Reworking a nanobody against an SH3 domain-containing protein from Actinomadura

The target is an SH3 domain-containing protein from Actinomadura, and the binder is a nanobody, a single antibody domain that binds mainly through three loops, CDR1 to CDR3. Structures and outcomes alike are computed here; nothing has been measured. Residues are numbered straight along each chain, not by an antibody scheme.

Target sequence: MKTWQTAALAVPLITFSMLAPAQAEASQTARPRPVHTCRWNVIRVHDHHVLRVRTGPGRRFRVVGHLRHDARRVPGDCRKSRHGWVYLHRPKGWADGHFLRKVR

Starting nanobody: QVQLQESGGGSVQAGGSLRLSCVASGSVSSISETDWYRQAPGKQRELVAGILSYGLLVYGDFVKGRFTISRDNAKNTVYLQMDSLKPEDTAVYYCAAVGWTSGDTAPIYWGHGTQVTVSS

Structure prediction before any mutation:
Amino acid sequence: MKTWQTAALAVPLITFSMLAPAQAEASQTARPRPVHTCRWNVIRVHDHHVLRVRTGPGRRFRVVGHLRHDARRVPGDCRKSRHGWVYLHRPKGWADGHFLRKVR
Amino acid sequence: QVQLQESGGGSVQAGGSLRLSCVASGSVSSISETDWYRQAPGKQRELVAGILSYGLLVYGDFVKGRFTISRDNAKNTVYLQMDSLKPEDTAVYYCAAVGWTSGDTAPIYWGHGTQVTVSS
Repeated sequence: MKTWQTAALAVPLITFSMLAPAQAEASQTARPRPVHTCRWNVIRVHDHHVLRVRTGPGRRFRVVGHLRHDARRVPGDCRKSRHGWVYLHRPKGWADGHFLRKVR
Repeated sequence: QVQLQESGGGSVQAGGSLRLSCVASGSVSSISETDWYRQAPGKQRELVAGILSYGLLVYGDFVKGRFTISRDNAKNTVYLQMDSLKPEDTAVYYCAAVGWTSGDTAPIYWGHGTQVTVSS
């Protein structure tokens, strides 16, 4: 006897189609601070490399995207975290501010 | 260290479909993400779609559900199914692989590109 028919009656299946960037549920992430949007250029990244974008401000957080070495005017929060990370708006996620320069 | 070979490009009428393939070879176990980019003349190269090793999918805003990225791990192949093609989709399409590192930057490897031309 096999028990393969234990099918959930689930009405809507949320396909885990990942949004780029990190999951944007208000309860899971700090809300973006829409009052102050700044622009950032990627710096100090070699031309055959990319800058990682993560789910949180630190290397322990999962990678959710990247920026090209020559990305310019990337929208993000104007303030860095206390450990120097910048929350970016497109893609959504955190990048190490060592590799970012704020621009006018 | 990673080599990428695209195929499947060509010419198609507006509204048509194409399926691009990208086969990875070399140090494939070091790949953390495989992406499709495109570049039209006079424009910057832009992300079309990406798939990370843990399954996260990313699409560019212009895709609007018309393209689907998928992969066959047994063949080290990533596909881009392009439906409802528009003349604005005309570009060279590049496969890219982002390597794994412990740091905040990672190497990226590029294919040679395949031309997609969509006629009115």

In the starting model, CDR3 does most of the work. Binder residues D104, A106 and I108 pair backbone to backbone with target R52, V50 and H48, so the loop runs along a target strand. The D104 side chain also forms salt bridges with target R54 and R59, while I108 lies against H48, H49 and V50. CDR2 covers a greasy patch, with L52 on V63 and L56 on V64, and Y54 hydrogen-bonds to the backbone of V63. In CDR1, E33 hydrogen-bonds to H66. The target surface is thus a mix of arginines, histidines and valines.

The first step changes two binder residues, L56I in CDR2 and T101S in CDR3. Predicted binding is reduced, and the start remains the best design so far. L56 sits against target V64, but I56 only grazes R62; T101 hydrogen-bonds to R52 through backbone and side chain, and S101 keeps little more than a touch. The pose shifts, and L52 loses V63. Weaker cover of the valine patch may explain the drop, though the two mutations are not separated.

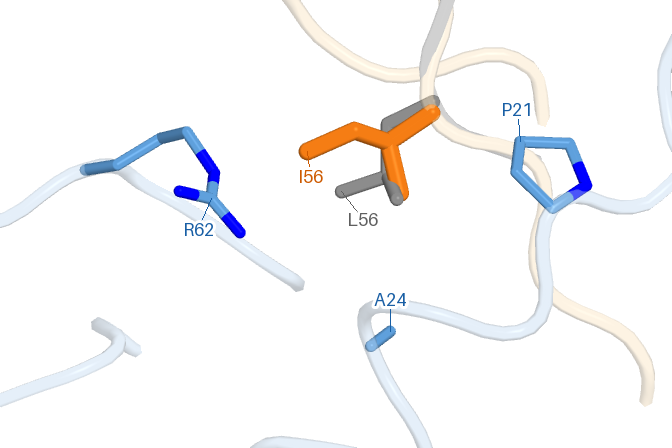
L56I in the binder, with the old side chain gray, the new one orange and target residues P21, A24 and R62 blue; the old binder is laid onto the new pose. The close-ups each come from a single predicted structure, whose polar contacts are dashed; the text counts only contacts that most of the models share.

Next comes Y54F in CDR2, which removes only a hydroxyl group. The variant is a poorer predicted binder and is dropped. Y54 hydrogen-bonds to the backbone of target V63; F54 cannot, and has only slight contact with R62 in a shifted pose. The lost polar group is a likely contributor.

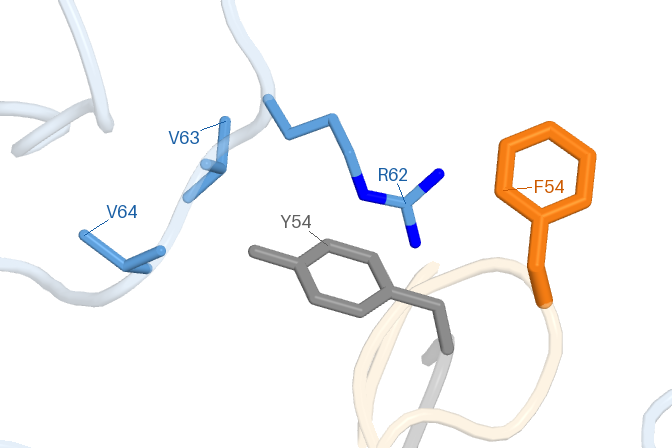
Y54F in the binder, near target residues R62, V63 and V64.

The following step puts a large aromatic side chain into CDR3 with G103Y. Predicted affinity falls sharply, so glycine stays. The backbone hydrogen bond from position 103 to target R54 survives, but the pose shifts, and L52 and V98 lose their contacts with V63 and V50. The added bulk may disturb how the binder settles, at the expense of these hydrophobic contacts.

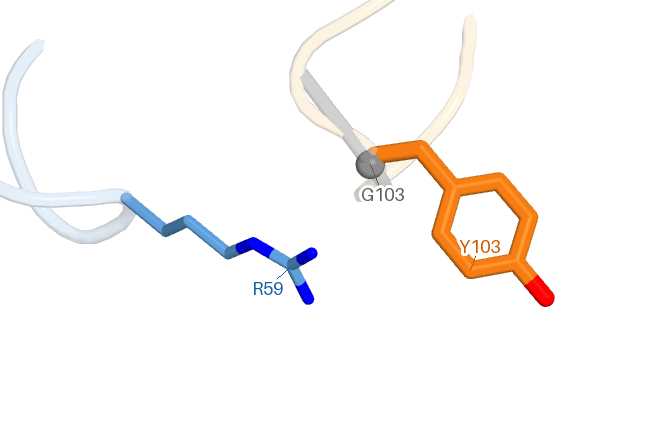
G103Y in the binder, near target residue R59.

A106T, also in CDR3, adds a slightly larger, polar side chain. Predicted binding is essentially unchanged, and the mutation is not carried forward. The backbone pairing with target V50 persists and T106 gains contact with R52, while V98 loses V50 as the pose shifts. The gain and the loss may roughly cancel.

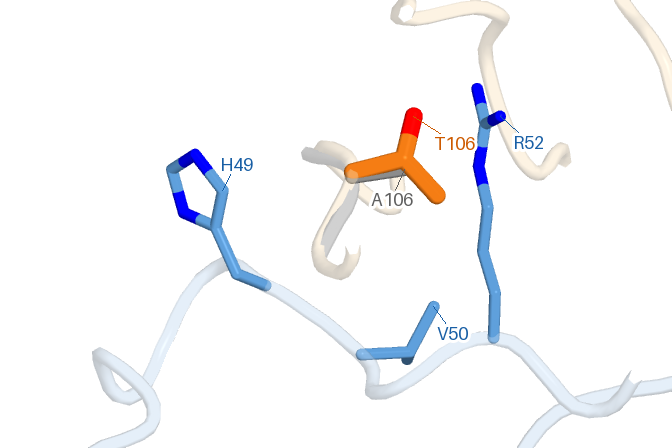
A106T in the binder, near target residues H49, V50 and R52.

V58F enlarges a hydrophobic residue at the edge of CDR2. This is a better predicted binder, and it becomes the best design so far. Yet position 58 has only marginal contact with target V64 both before and after. The one listed gain is elsewhere, a hydrogen bond from S32 in CDR1 to R52, so the contacts do not show directly how F58 helps.

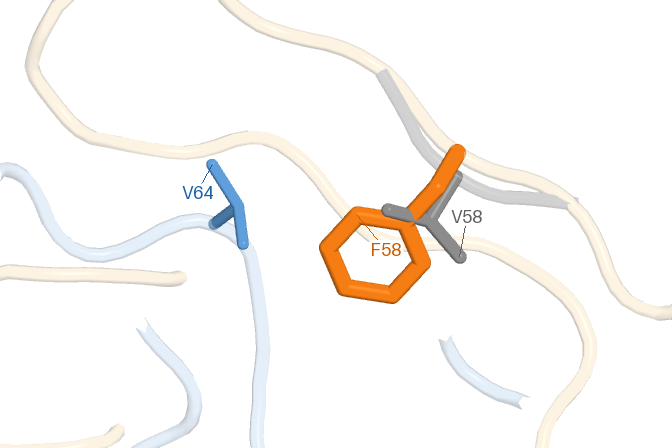
V58F in the binder, near target residue V64, with the old binder laid onto the new pose.

On that background, L52F trades a leucine in CDR2 for a larger aromatic. Predicted affinity stays about where it was, and L52 is retained for now. Both side chains rest against target V63 and V64, which suggests that this patch accepts either hydrophobic shape.

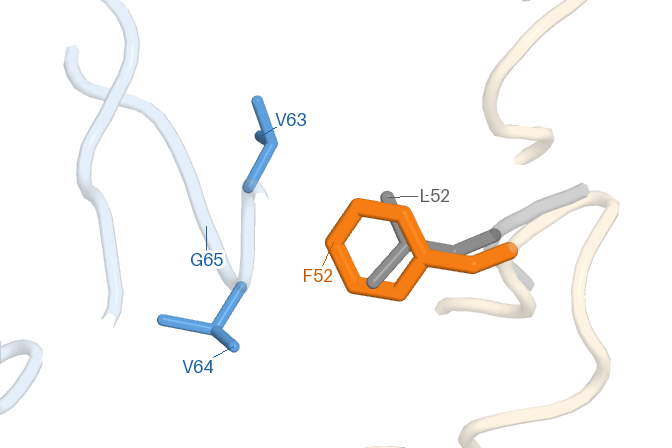
L52F in the binder, near target residues V63, V64 and G65.

A106G then strips the side chain from the position where threonine was tried. The result is a much poorer predicted binder, and A106 stays. The backbone pairing with target V50 holds, but contact with R52 disappears, as does the hydrogen bond from the backbone of G103 to R54. Glycine is the more flexible residue, so a less well-ordered loop is a reasonable inference.

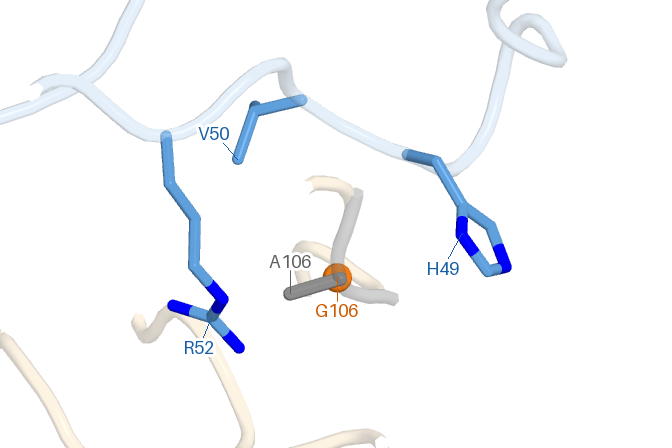
A106G in the binder, near target residues H49, V50 and R52.

The next step joins S32N + E33L in CDR1 with D104P in CDR3. Predicted binding is greatly reduced, and all three are discarded. N32 keeps the hydrogen bond to target R52. L33 replaces E33's hydrogen bond to H66 with hydrophobic contact, and P104 loses the salt bridges to R54 and R59, though its backbone still pairs with R52. Removing two acidic side chains from a surface rich in basic residues may contribute, but the step cannot say which mutation matters most.

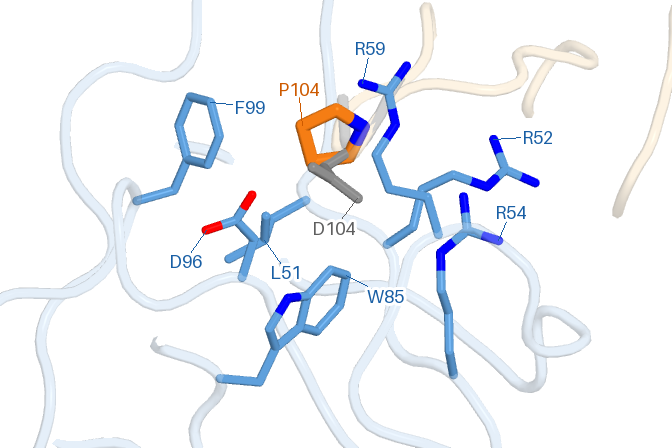
D104P in the binder, near target residues L51, R52, R54, R59, W85, D96 and F99.

V98M + T105W enlarges two CDR3 residues at once. The pair is a far poorer predicted binder, and neither mutation is kept. Beforehand, V98 rests on target V50, and T105 on V45 and F99. Afterwards the model finds no placement it can trust, so there are no new contacts to compare. Too much bulk in a closely fitted loop is one possible reason.

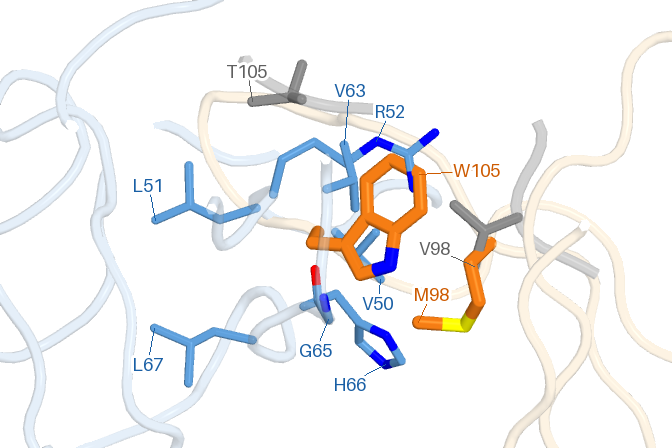
V98M and T105W in the binder, laid onto the earlier design's pose near target residues V50, L51, R52, V63, G65, H66 and L67.

Another triple follows: D35Y in CDR1 with V98I + S102F in CDR3. Predicted affinity drops steeply, and the best design so far stands. Y35 and I98 both gain contact with target H66, and F102 merely brushes R59, as S102 does. In exchange, E33 loses its hydrogen bond to H66, Y54 its bond to the backbone of V63, and L56 its contact with V64. New bulk near H66 may displace established contacts, but the culprit is not isolated.

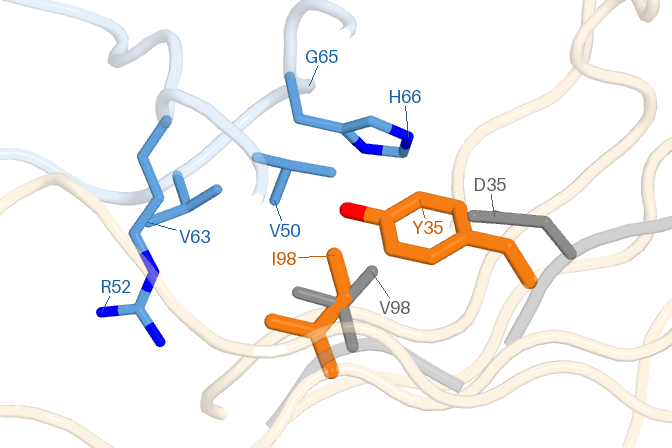
D35Y and V98I in the binder, near target residues V50, R52, V63, G65 and H66.

S32E + F58I places an acid in CDR1 and a branched aliphatic residue at position 58 in CDR2. Predicted binding is improved, and both mutations are carried forward. S32's hydrogen bond to target R52 becomes a salt bridge from E32, which also touches V63; I58 makes only light contact with V64 and G65. G99 loses a backbone hydrogen bond to R52. Opposite charges meeting at E32 and R52 offer a plausible reason, though the share owed to I58 is unknown.

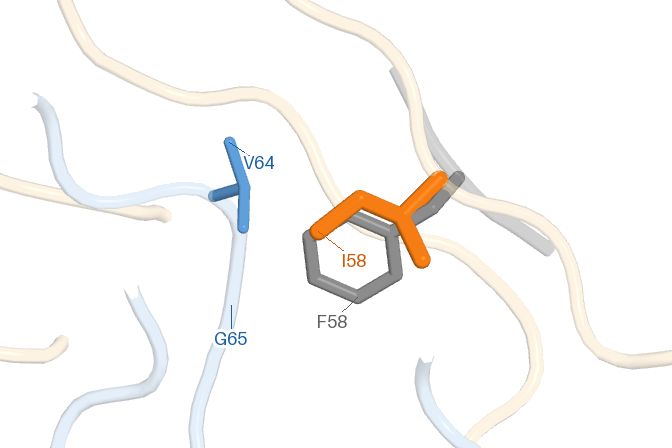
F58I in the binder, near target residues V64 and G65.

D35M in CDR1 is next combined with G99S + D104N in CDR3. This is a poorer predicted binder, and the trio is rejected. M35 reaches target H66 and S99 gains a backbone hydrogen bond to R52, but N104 replaces the salt bridges to R54 and R59 with hydrogen bonds to R54 and D96. The pose shifts, and Y37 and Y54 lose hydrogen bonds to H66 and to the backbone of V63. The loss of a negative charge beside arginines may play a part, but three mutations are entangled.

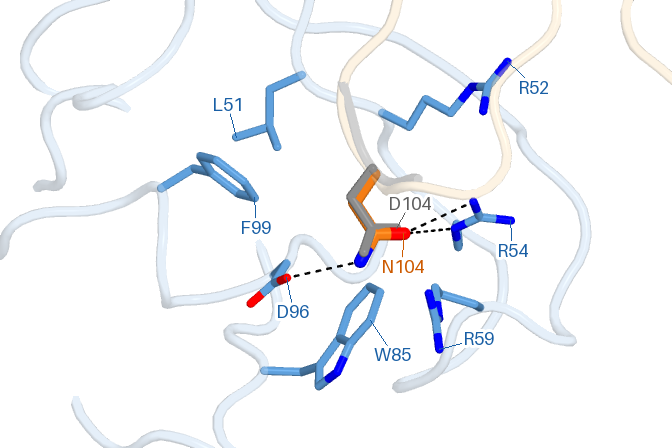
D104N in the binder, near target residues L51, R52, R54, R59, W85, D96 and F99.

L57I in CDR2 and G99L in CDR3 alter two residues at the margins of the interface. Predicted affinity is level with that of the best design so far, which is left as it was. Position 57 has no steady contact with the target either way, and position 99 only grazes R52. T105 gains a hydrogen bond to H49, without visible benefit. Small effects are unsurprising where side chains do so little.

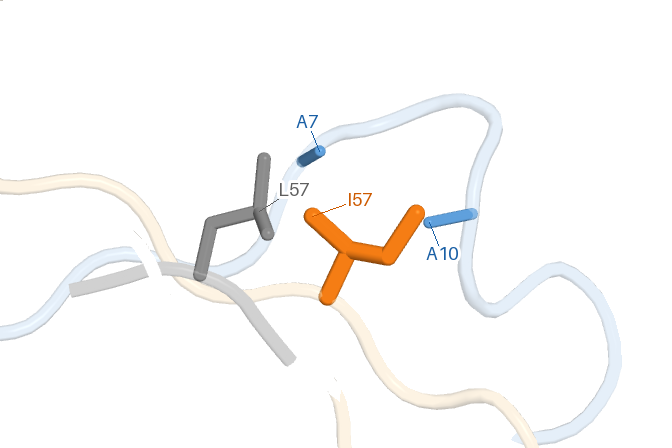
L57I in the binder, near target residues A7 and A10.

The next pair is G99E + G103P, both in CDR3. Predicted binding is much reduced, and both glycines remain. E99 touches target R52 no more than G99 does. G103 gives backbone hydrogen bonds to R52 and R54, but P103 has only faint contact with them, and I108 loses H48. Proline has no backbone NH to offer and is rigid, which may be what hurts, though G99E is changed as well.

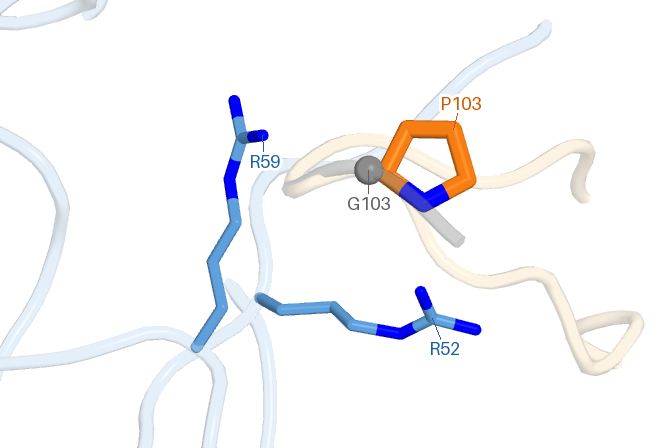
G103P in the binder, near target residues R52 and R59.

L52F returns, now with V98I + W100S in CDR3. The trio is a better predicted binder and becomes the best design so far. F52 keeps the contacts with target V63 and V64, I98 adds H66 to V50, and S100 touches R52 as slightly as W100 did. Slightly greater hydrophobic cover from I98 may help. L52F made little difference alone on an earlier background, and V98I was part of a failed triple, so the credit belongs to the combination.

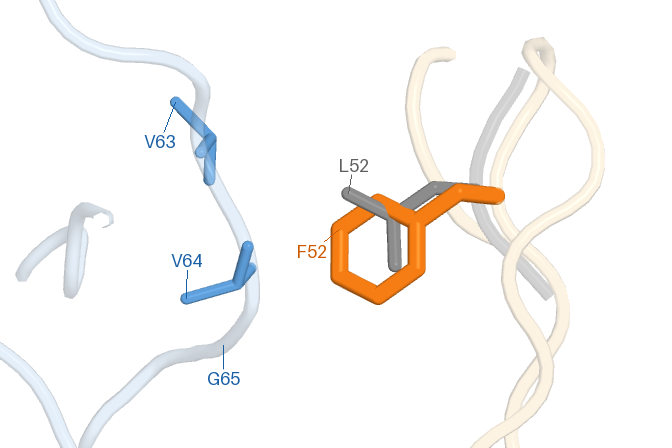
L52F in the binder, near target residues V63, V64 and G65.

F52L + L56I in CDR2 is then tried with I108Y in CDR3. Predicted affinity falls far below that of the best design so far, and none of the three is adopted. F52 and L56 cover the valine patch, and I108 lies against target H48, H49 and V50, but the variant yields no reliable placement. Since leucine at 52 served well enough before, the larger, polar-tipped tyrosine at 108 is a reasonable suspect, not a proven one.

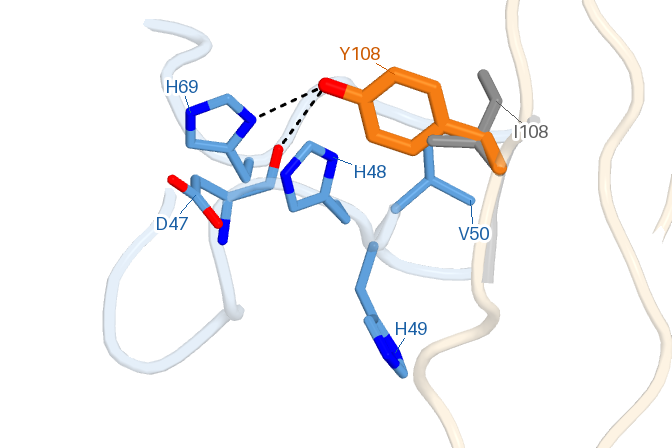
I108Y in the binder, near target residues D47, H48, H49, V50 and H69.

Y54I in CDR2 is grouped with G103R + D104G in CDR3. Predicted binding is unchanged, and the existing residues are kept. That is striking, because I54 loses the hydrogen bond to the backbone of target V63, and G104 loses the salt bridge to R59, keeping only its backbone pairing with R52. R103 gives up a backbone hydrogen bond to R54 and lies against R59, a like charge. The contacts do not explain why so much loss costs so little, although the pose does shift.

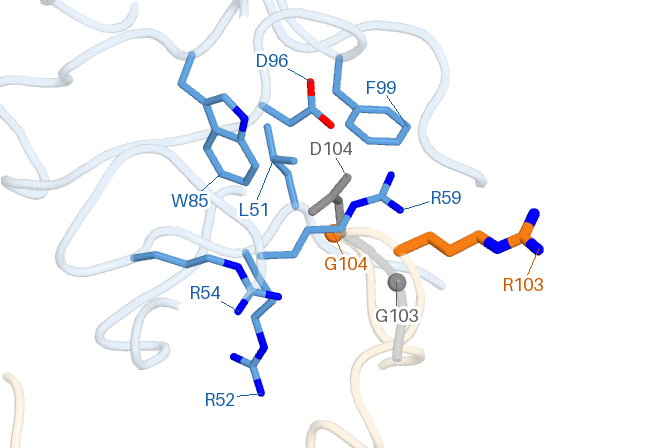
G103R and D104G in the binder, near target residues L51, R52, R54, R59, W85, D96 and F99.

I108T tests a smaller, more polar side chain near the end of CDR3. It is a far poorer predicted binder, so isoleucine stays. The backbone pairing with target H48 is intact, but the side chain's contacts with H48, H49 and V50 are gone. With a single mutation, the lost hydrophobic contact is the likeliest reason.

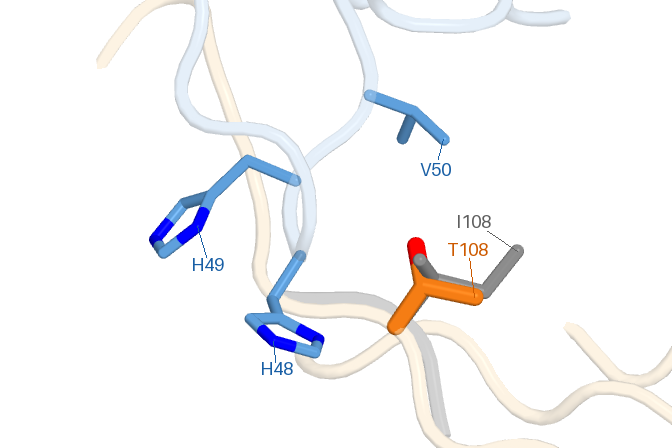
I108T in the binder, near target residues H48, H49 and V50.

Y54K in CDR2 is combined with T101S + I108V in CDR3. Predicted affinity again falls heavily, and the best design so far is left in place. V108 retains all of I108's listed contacts, and S101 gains a backbone hydrogen bond to target R52. K54, however, loses both R62 and the backbone of V63. A positive lysine facing the positive R62 is a plausible cause, though not an isolated one.

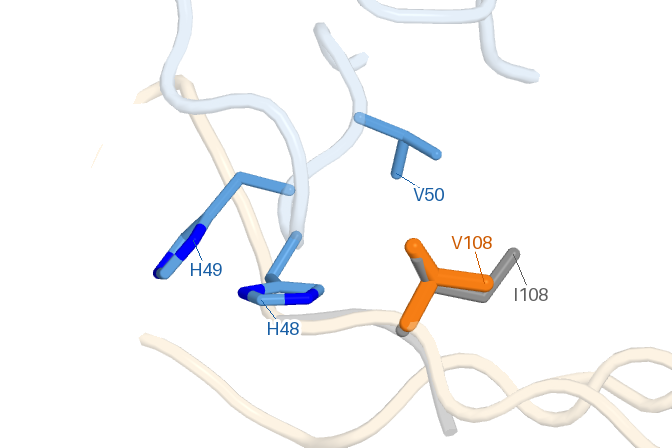
I108V in the binder, near target residues H48, H49 and V50.

The overall best is therefore the design carrying S32E, L52F, V58I, V98I and W100S, predicted to be a far better binder than the start.

Best design: QVQLQESGGGSVQAGGSLRLSCVASGSVSSIEETDWYRQAPGKQRELVAGIFSYGLLIYGDFVKGRFTISRDNAKNTVYLQMDSLKPEDTAVYYCAAIGSTSGDTAPIYWGHGTQVTVSS

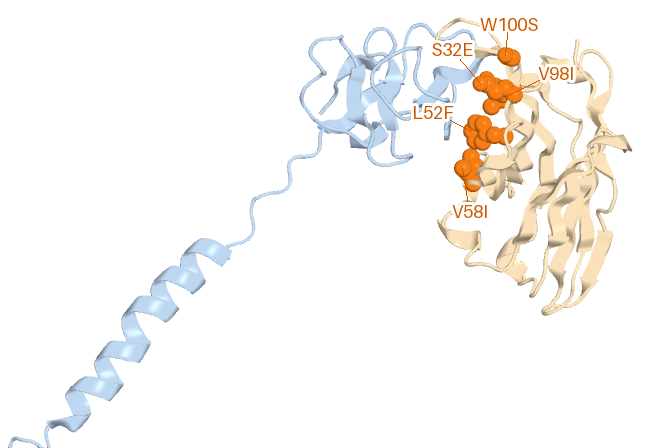
The whole final complex, with the target pale blue, the binder pale orange and the side chains that differ from the start as orange spheres.

What does this target want from a binder? The predictions favor a CDR3 that pairs along the strand around target V50 and R52, anchored by a hydrophobic residue at 108. Isoleucine is the safest choice there: threonine alone is costly, and tyrosine and valine appear only in failed combinations. At 106, alanine or threonine is tolerated, but glycine is not. Glycine suits 103: tyrosine alone is harmful and proline fails in a pair, while arginine passes only in a neutral triple.

The valines at 63 and 64 favor leucine or phenylalanine at 52, and leucine at 56, where isoleucine has only been tried in losing groups. Position 98 favors a medium-sized aliphatic residue, with isoleucine present in the best design. Position 58 does well with phenylalanine or isoleucine, for reasons the contacts leave unclear.

The basic surface favors acids, notably glutamate at 32 facing R52 and at 33 near H66. Aspartate at 104 fits the same logic, but the support is mixed, because glycine there is neutral in one combination. Tyrosine at 54 is preferred over phenylalanine, and lysine is best avoided beside R62, though that evidence comes from a triple. More broadly, the predictions advise against crowding CDR3 with large side chains or trading away its hydrophobic anchor.